Designing a minibinder against a DUF971 domain-containing protein

The target, a Terrabacteria group DUF971 domain-containing protein or one domain of it: MTQDPIPRNITVDRPNQLLVIEWEDGAYCEYPLPGIRYICPCAECRGGHEHMGKPIPPEDLFKTPPPGVSTELVDVKLVGNYGIQFFWADGHNAGLYTWKMLRPLCPKKRSK

The starting binder, 82 residues long: SNRLQVYVDADPDGMAFLAIEVNEGDRITIDPRRIPASEALAIYEREKPEIERVARLRGYDFRVEEYEHGGKTVFIADARER

The binder's third strand pairs with the target strand that carries Ile10 and Val12, and the preceding binder loop meets target Arg14 and Pro15. Alongside, binder side chains reach a second stretch of the target, from Asp75 to Asn81. All structures and outcomes here are computed predictions, not measurements. Each mutant is made from, and compared with, the best design so far, called the baseline.

Binder Ile28, in the third strand, lies against target Val12 and pairs with its backbone. What does Ile28Arg do?

Result: The modelled interface deteriorates sharply, and the baseline stands. The mutant cannot be placed reliably on the target, so its contacts are unknown. A long, positively charged side chain is probably hard to accommodate beside the target valine.

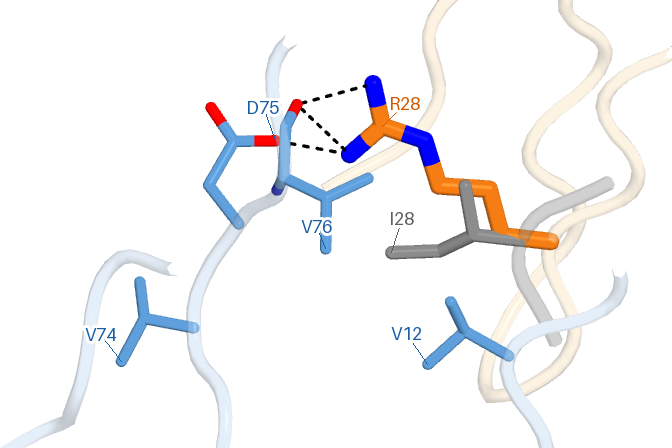
Ile28Arg, with the old side chain in gray, the new one in orange, and target Val12, Val74, Asp75 and Val76 in blue. Each close-up shows one of several predicted models, with close polar atoms joined by dashes; the text follows the consensus of the predictions, so the two can differ.

Farther along that strand, binder Pro32 rests on target Pro7. How does Pro32Met fare?

Result: The modelled interface improves greatly, and this mutant becomes the baseline. Met32 touches target Pro7, Arg8, Ile10 and Leu78 and forms a backbone hydrogen bond with Arg8, although binder Arg3 loses its salt bridge to target Asp75. Proline has no amide hydrogen to donate, so replacing it likely extends the strand pairing, while methionine adds nonpolar contact.

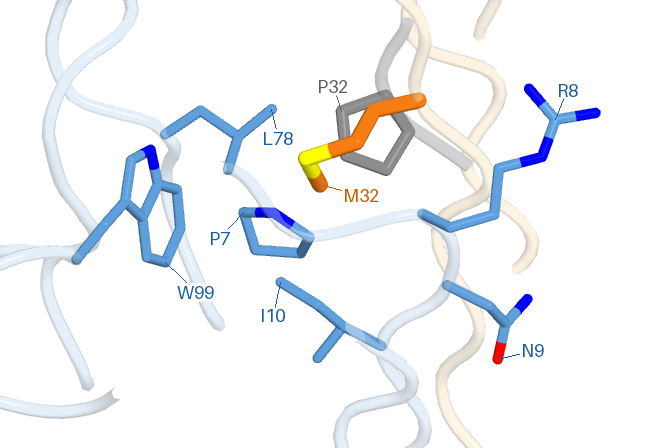
Pro32Met among target Pro7, Arg8, Ile10 and Leu78.

Binder Asp26, in the loop, bonds to the backbone of target Arg14 and touches Pro15. Binder Ile28 now contacts target Val12, Arg14, Asp75 and Val76. What follows from Asp26Tyr/Ile28Gln?

Result: The pair makes the modelled interface deteriorate and is dropped. Tyr26 keeps the loop contacts, and the binder's Arg3 salt bridge returns. Gln28 hydrogen-bonds to target Arg14, Asp75 and the Val76 backbone, but no longer packs against Val12. The new bonds may not repay the cost of taking polar groups out of water, though either mutation could be responsible.

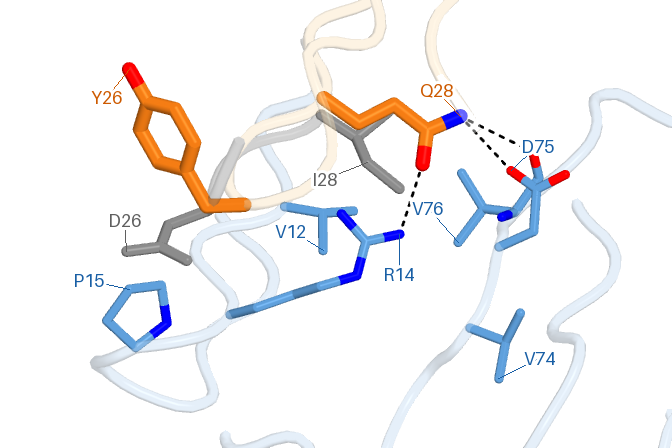
Asp26Tyr/Ile28Gln with target Val12, Arg14, Pro15, Asp75 and Val76.

Binder Phe17, in the second strand, leans on target Leu78 and Asn81, while Lys72, in the binder's fifth strand, has no lasting target contact. What is the effect of Phe17Met/Lys72Asn?

Result: The modelled interface improves, and both mutations are carried forward. Met17 touches target Asn81, which Asn72 only grazes. Binder Arg3 regains its bonds to target Asp75 and Val76, and binder Ile30 settles against target Ile10, while binder Met32 leaves target Leu78. A flexible methionine may let the strands seat better, but the two contributions cannot be separated.

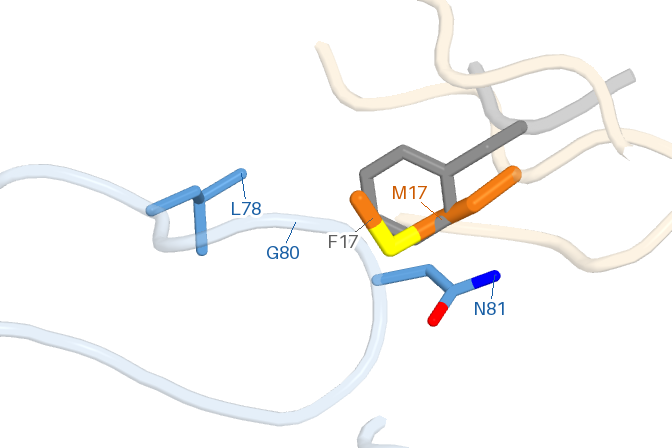
Phe17Met beside target Leu78, Gly80 and Asn81.

Binder Ile28 sits among target Val12, Arg14 and Val76, and binder Arg33 lies against target Arg8, another positive residue. How does Ile28Asn/Arg33Glu compare?

Result: The modelled interface is essentially unchanged, so the baseline stays. Asn28 retains only target Val12, Glu33 brushes target Ile6, and binder His69 gains a hydrogen bond to target Tyr82. Relief of charge repulsion might offset the lost packing, or both mutations might matter little.

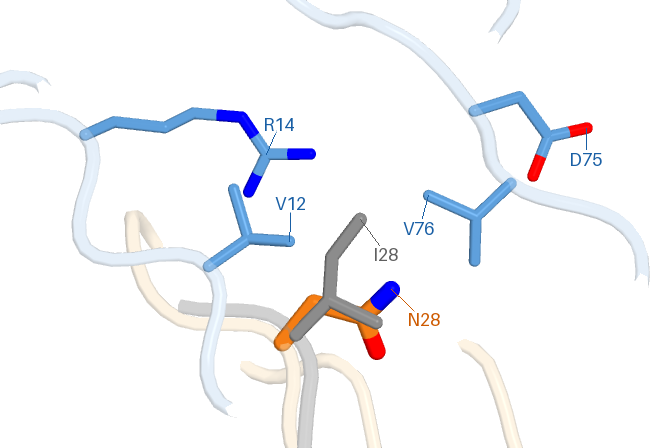
Ile28Asn with target Val12, Arg14, Asp75 and Val76.

Leucine has the same atoms as isoleucine but branches one carbon farther from the backbone. With binder Ile28 touching target Val12, Arg14 and Val76, what does Ile28Leu do?

Result: A large deterioration of the modelled interface follows, and isoleucine stays. Leu28 keeps the backbone pairing and its contacts with target Val12 and Val76, losing only Arg14. Side-chain shape seems to matter in this baseline, though so small a contact change hardly explains the size of the effect.

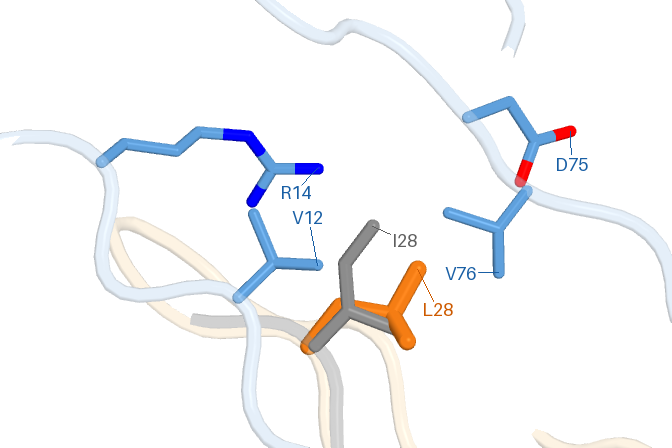
Ile28Leu with target Val12, Arg14, Asp75 and Val76.

Binder Asp26 meets target Arg14 through its backbone and lies against Pro15. What happens with Asp26Glu, which keeps the charge and adds a carbon?

Result: The modelled interface deteriorates, and the mutant is set aside. Glu26 makes the same contacts, but binder Ile28 parts from target Arg14 and Val76, and binder Arg3 loses its salt bridge. The short aspartate may support a loop shape that positions its neighbors, which would also fit the earlier mutant containing Tyr26.

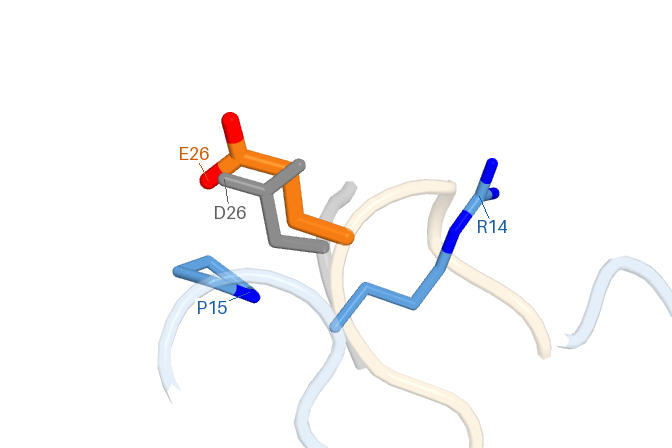
Asp26Glu next to target Arg14 and Pro15.

Binder Ile28 is flanked by target Val12, Arg14 and Val76, and binder Asn72 just reaches target Asn81. What comes of Ile28Tyr/Asn72Gln?

Result: Neither is kept, because the modelled interface deteriorates severely. Tyr28 contacts target Val12 and Val76 and hydrogen-bonds to Asp75, but loses Arg14. Gln72 skims target Gly80 and Asn81. The ring may be too bulky for this site, although its effect is not isolated.

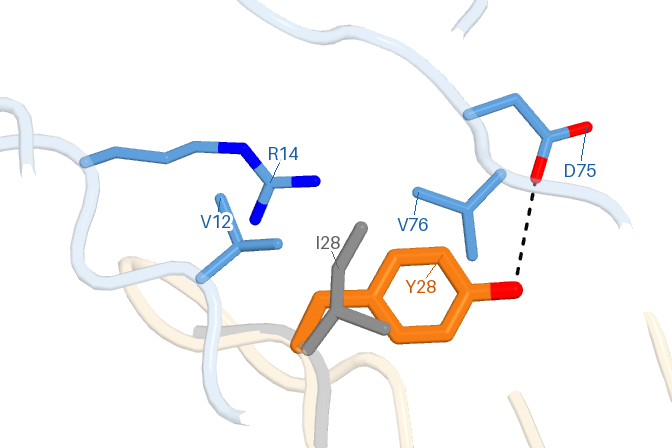
Ile28Tyr with target Val12, Arg14, Asp75 and Val76.

Binder Glu21, in the second strand, sits near target Asp75, which is also negative. How does Glu21Met fare?

Result: This mutation improves the modelled interface and joins the baseline. Met21 rests on target Val76. Elsewhere, binder Ile30 and His69 gain hydrogen bonds to target Asn9 and Tyr82, respectively, and binder Met32 returns to target Leu78. The likely benefit is an exchange of charge repulsion for nonpolar packing.

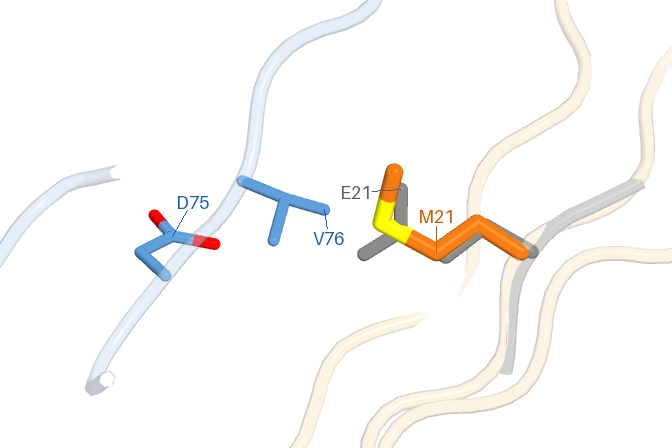
Glu21Met beside target Asp75 and Val76.

In the first strand, binder Tyr7 now lies across target Leu78 and Gly80 and hydrogen-bonds to the Gly80 backbone. What does Tyr7Thr do?

Result: With threonine the modelled interface deteriorates, so tyrosine remains. Thr7 makes no persistent target contact, and binder Asp9 loses its hold on target Gly80 and Asn81. Threonine also carries a hydroxyl, but is presumably too short to bring it to this target loop.

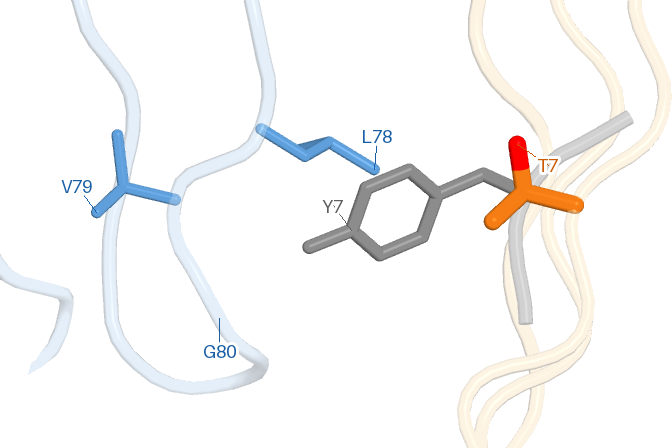
Tyr7Thr with target Leu78, Val79 and Gly80.

Binder Ile28 still touches target Val12, Arg14 and Val76. What does Ile28Leu do in the baseline that contains Met21?

Result: The modelled interface holds about level, and the baseline keeps Ile28. Leucine again retains target Val12 and Val76 and loses Arg14. The two baselines differ only at binder position 21, so Met21, which also touches target Val76, may make the exact shape at position 28 less important.

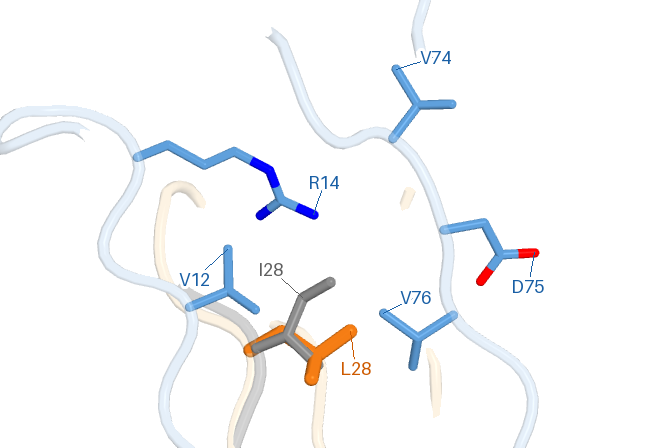
Ile28Leu with target Val12, Arg14, Val74, Asp75 and Val76.

Binder Asp78, in the fifth strand, has no stable contact with the target. What is the effect of Asp78Glu?

Result: The modelled interface deteriorates, and aspartate is retained. Glu78 has no stable target contact either, yet binder Arg27, Met32 and Arg34 lose their packing against target Thr11, Leu78 and Gln3, respectively. Contacts at the mutated position do not explain this outcome.

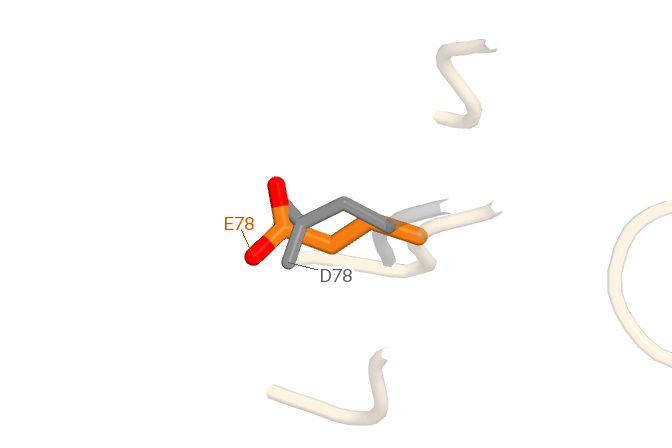
Asp78Glu, with no target residue near enough to be drawn.

Binder Tyr7 engages target Leu78 and Gly80, while His69, in the binder's fourth strand, touches and hydrogen-bonds to target Tyr82. How does Tyr7Trp/His69Met compare?

Result: Together they cause a steep deterioration of the modelled interface and are discarded. Trp7 touches only target Gly80, and Met69 loses target Tyr82. Binder Asp9 gives up its packing on the target loop, and its hydrogen bond moves from the backbone of target Asn81 to the side chain. This mutant alone cannot show which mutation does the damage.

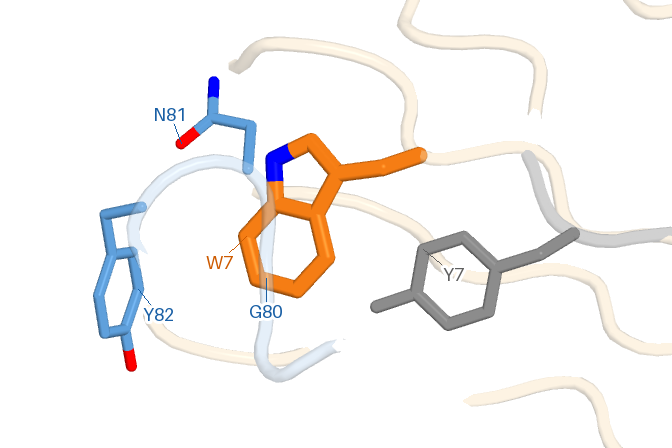
Tyr7Trp near target Gly80, Asn81 and Tyr82, with the old binder laid onto the new pose.

What happens with Tyr7Trp alone, which leaves binder His69 in place and changes only the ring lying on target Leu78 and Gly80?

Result: Again the modelled interface deteriorates sharply, and the baseline stands. Trp7 touches target Gly80 but loses Leu78 and the hydrogen bond, and binder Asp9 comes away from target Gly80 and Asn81. Tryptophan is thus enough to cause a large loss. Taken with threonine, it suggests that the site depends on tyrosine's particular reach and terminal hydroxyl.

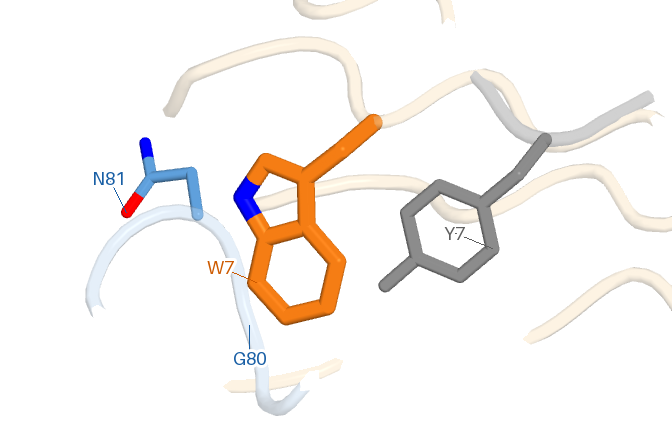
Tyr7Trp near target Gly80 and Asn81, with the old binder superimposed on the new pose.

In the loop, the backbone of binder Gly25 hydrogen-bonds to target Arg14. What does Gly25Asn do?

Result: Little changes in the modelled interface, and glycine stays. Asn25 makes the same bond. Asparagine can adopt many of the turn conformations that glycine does, which may explain the tolerance.

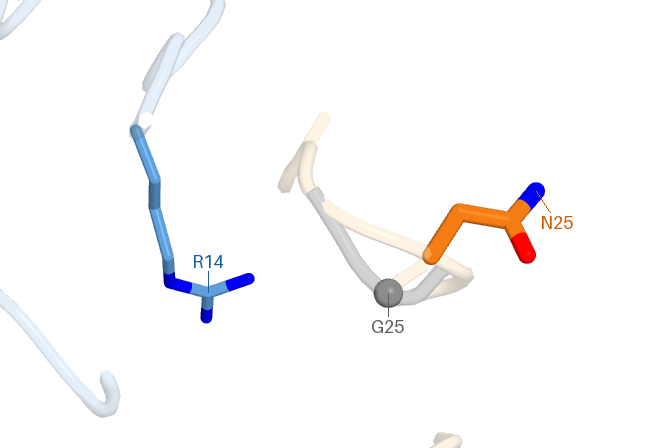
Gly25Asn beside target Arg14.

Binder Arg33 now makes only glancing contact with target Ile6. How does Arg33Tyr fare?

Result: The modelled interface stays much the same, and the mutation is not adopted. Tyr33 finds no regular partner on the target, and binder Arg27 and Met32 slip off target Thr11 and Leu78. The side chain at position 33 probably contributes little in this baseline.

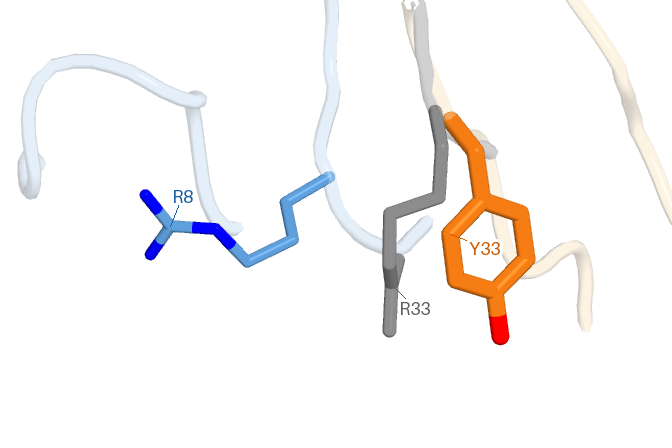
Arg33Tyr with target Arg8.

The best design overall carries Phe17Met/Glu21Met/Pro32Met/Lys72Asn. Its modelled interface is greatly improved over the start and is predicted with confidence.

Its sequence: SNRLQVYVDADPDGMAMLAIMVNEGDRITIDMRRIPASEALAIYEREKPEIERVARLRGYDFRVEEYEHGGNTVFIADARER

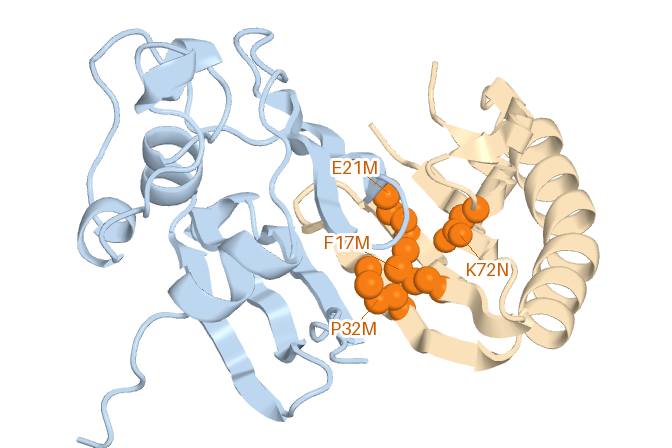
The whole final complex, with the target in pale blue, the binder in pale orange, and side chains that differ from the start as orange spheres.

Against this target, the predictions favor a binder whose backbone pairs with target Arg14, Val12, Ile10 and Arg8, here through binder positions 26, 28, 30 and 32. At position 32 they strongly prefer methionine, which can both pair and pack, to proline. At position 26 they prefer aspartate to glutamate. Isoleucine is the most dependable choice at 28, where leucine matches it only with Met21 present and asparagine is tolerated in a double mutant. Salt bridges from binder Arg27 and Arg34 to target Asp13 and Glu24 flank the pairing, though neither is tested by mutation.

Along the target's second stretch, the predictions favor uncharged methionine at binder position 21, near target Asp75 and Val76, and tyrosine at binder position 7, reaching target Leu78 and Gly80. Binder Arg3, Asp9 and His69 add polar contacts to this stretch, and binder Met17 and Asn72 are supported only as a pair. Binder positions 25 and 33 tolerate the substitutions tried.

The predictions disfavor a negative charge facing target Asp75, arginine and possibly other long or bulky residues at binder position 28, and threonine or tryptophan in place of binder Tyr7. They also argue against assuming that a conservative change is harmless, even at a position with no steady target contact, such as binder Asp78.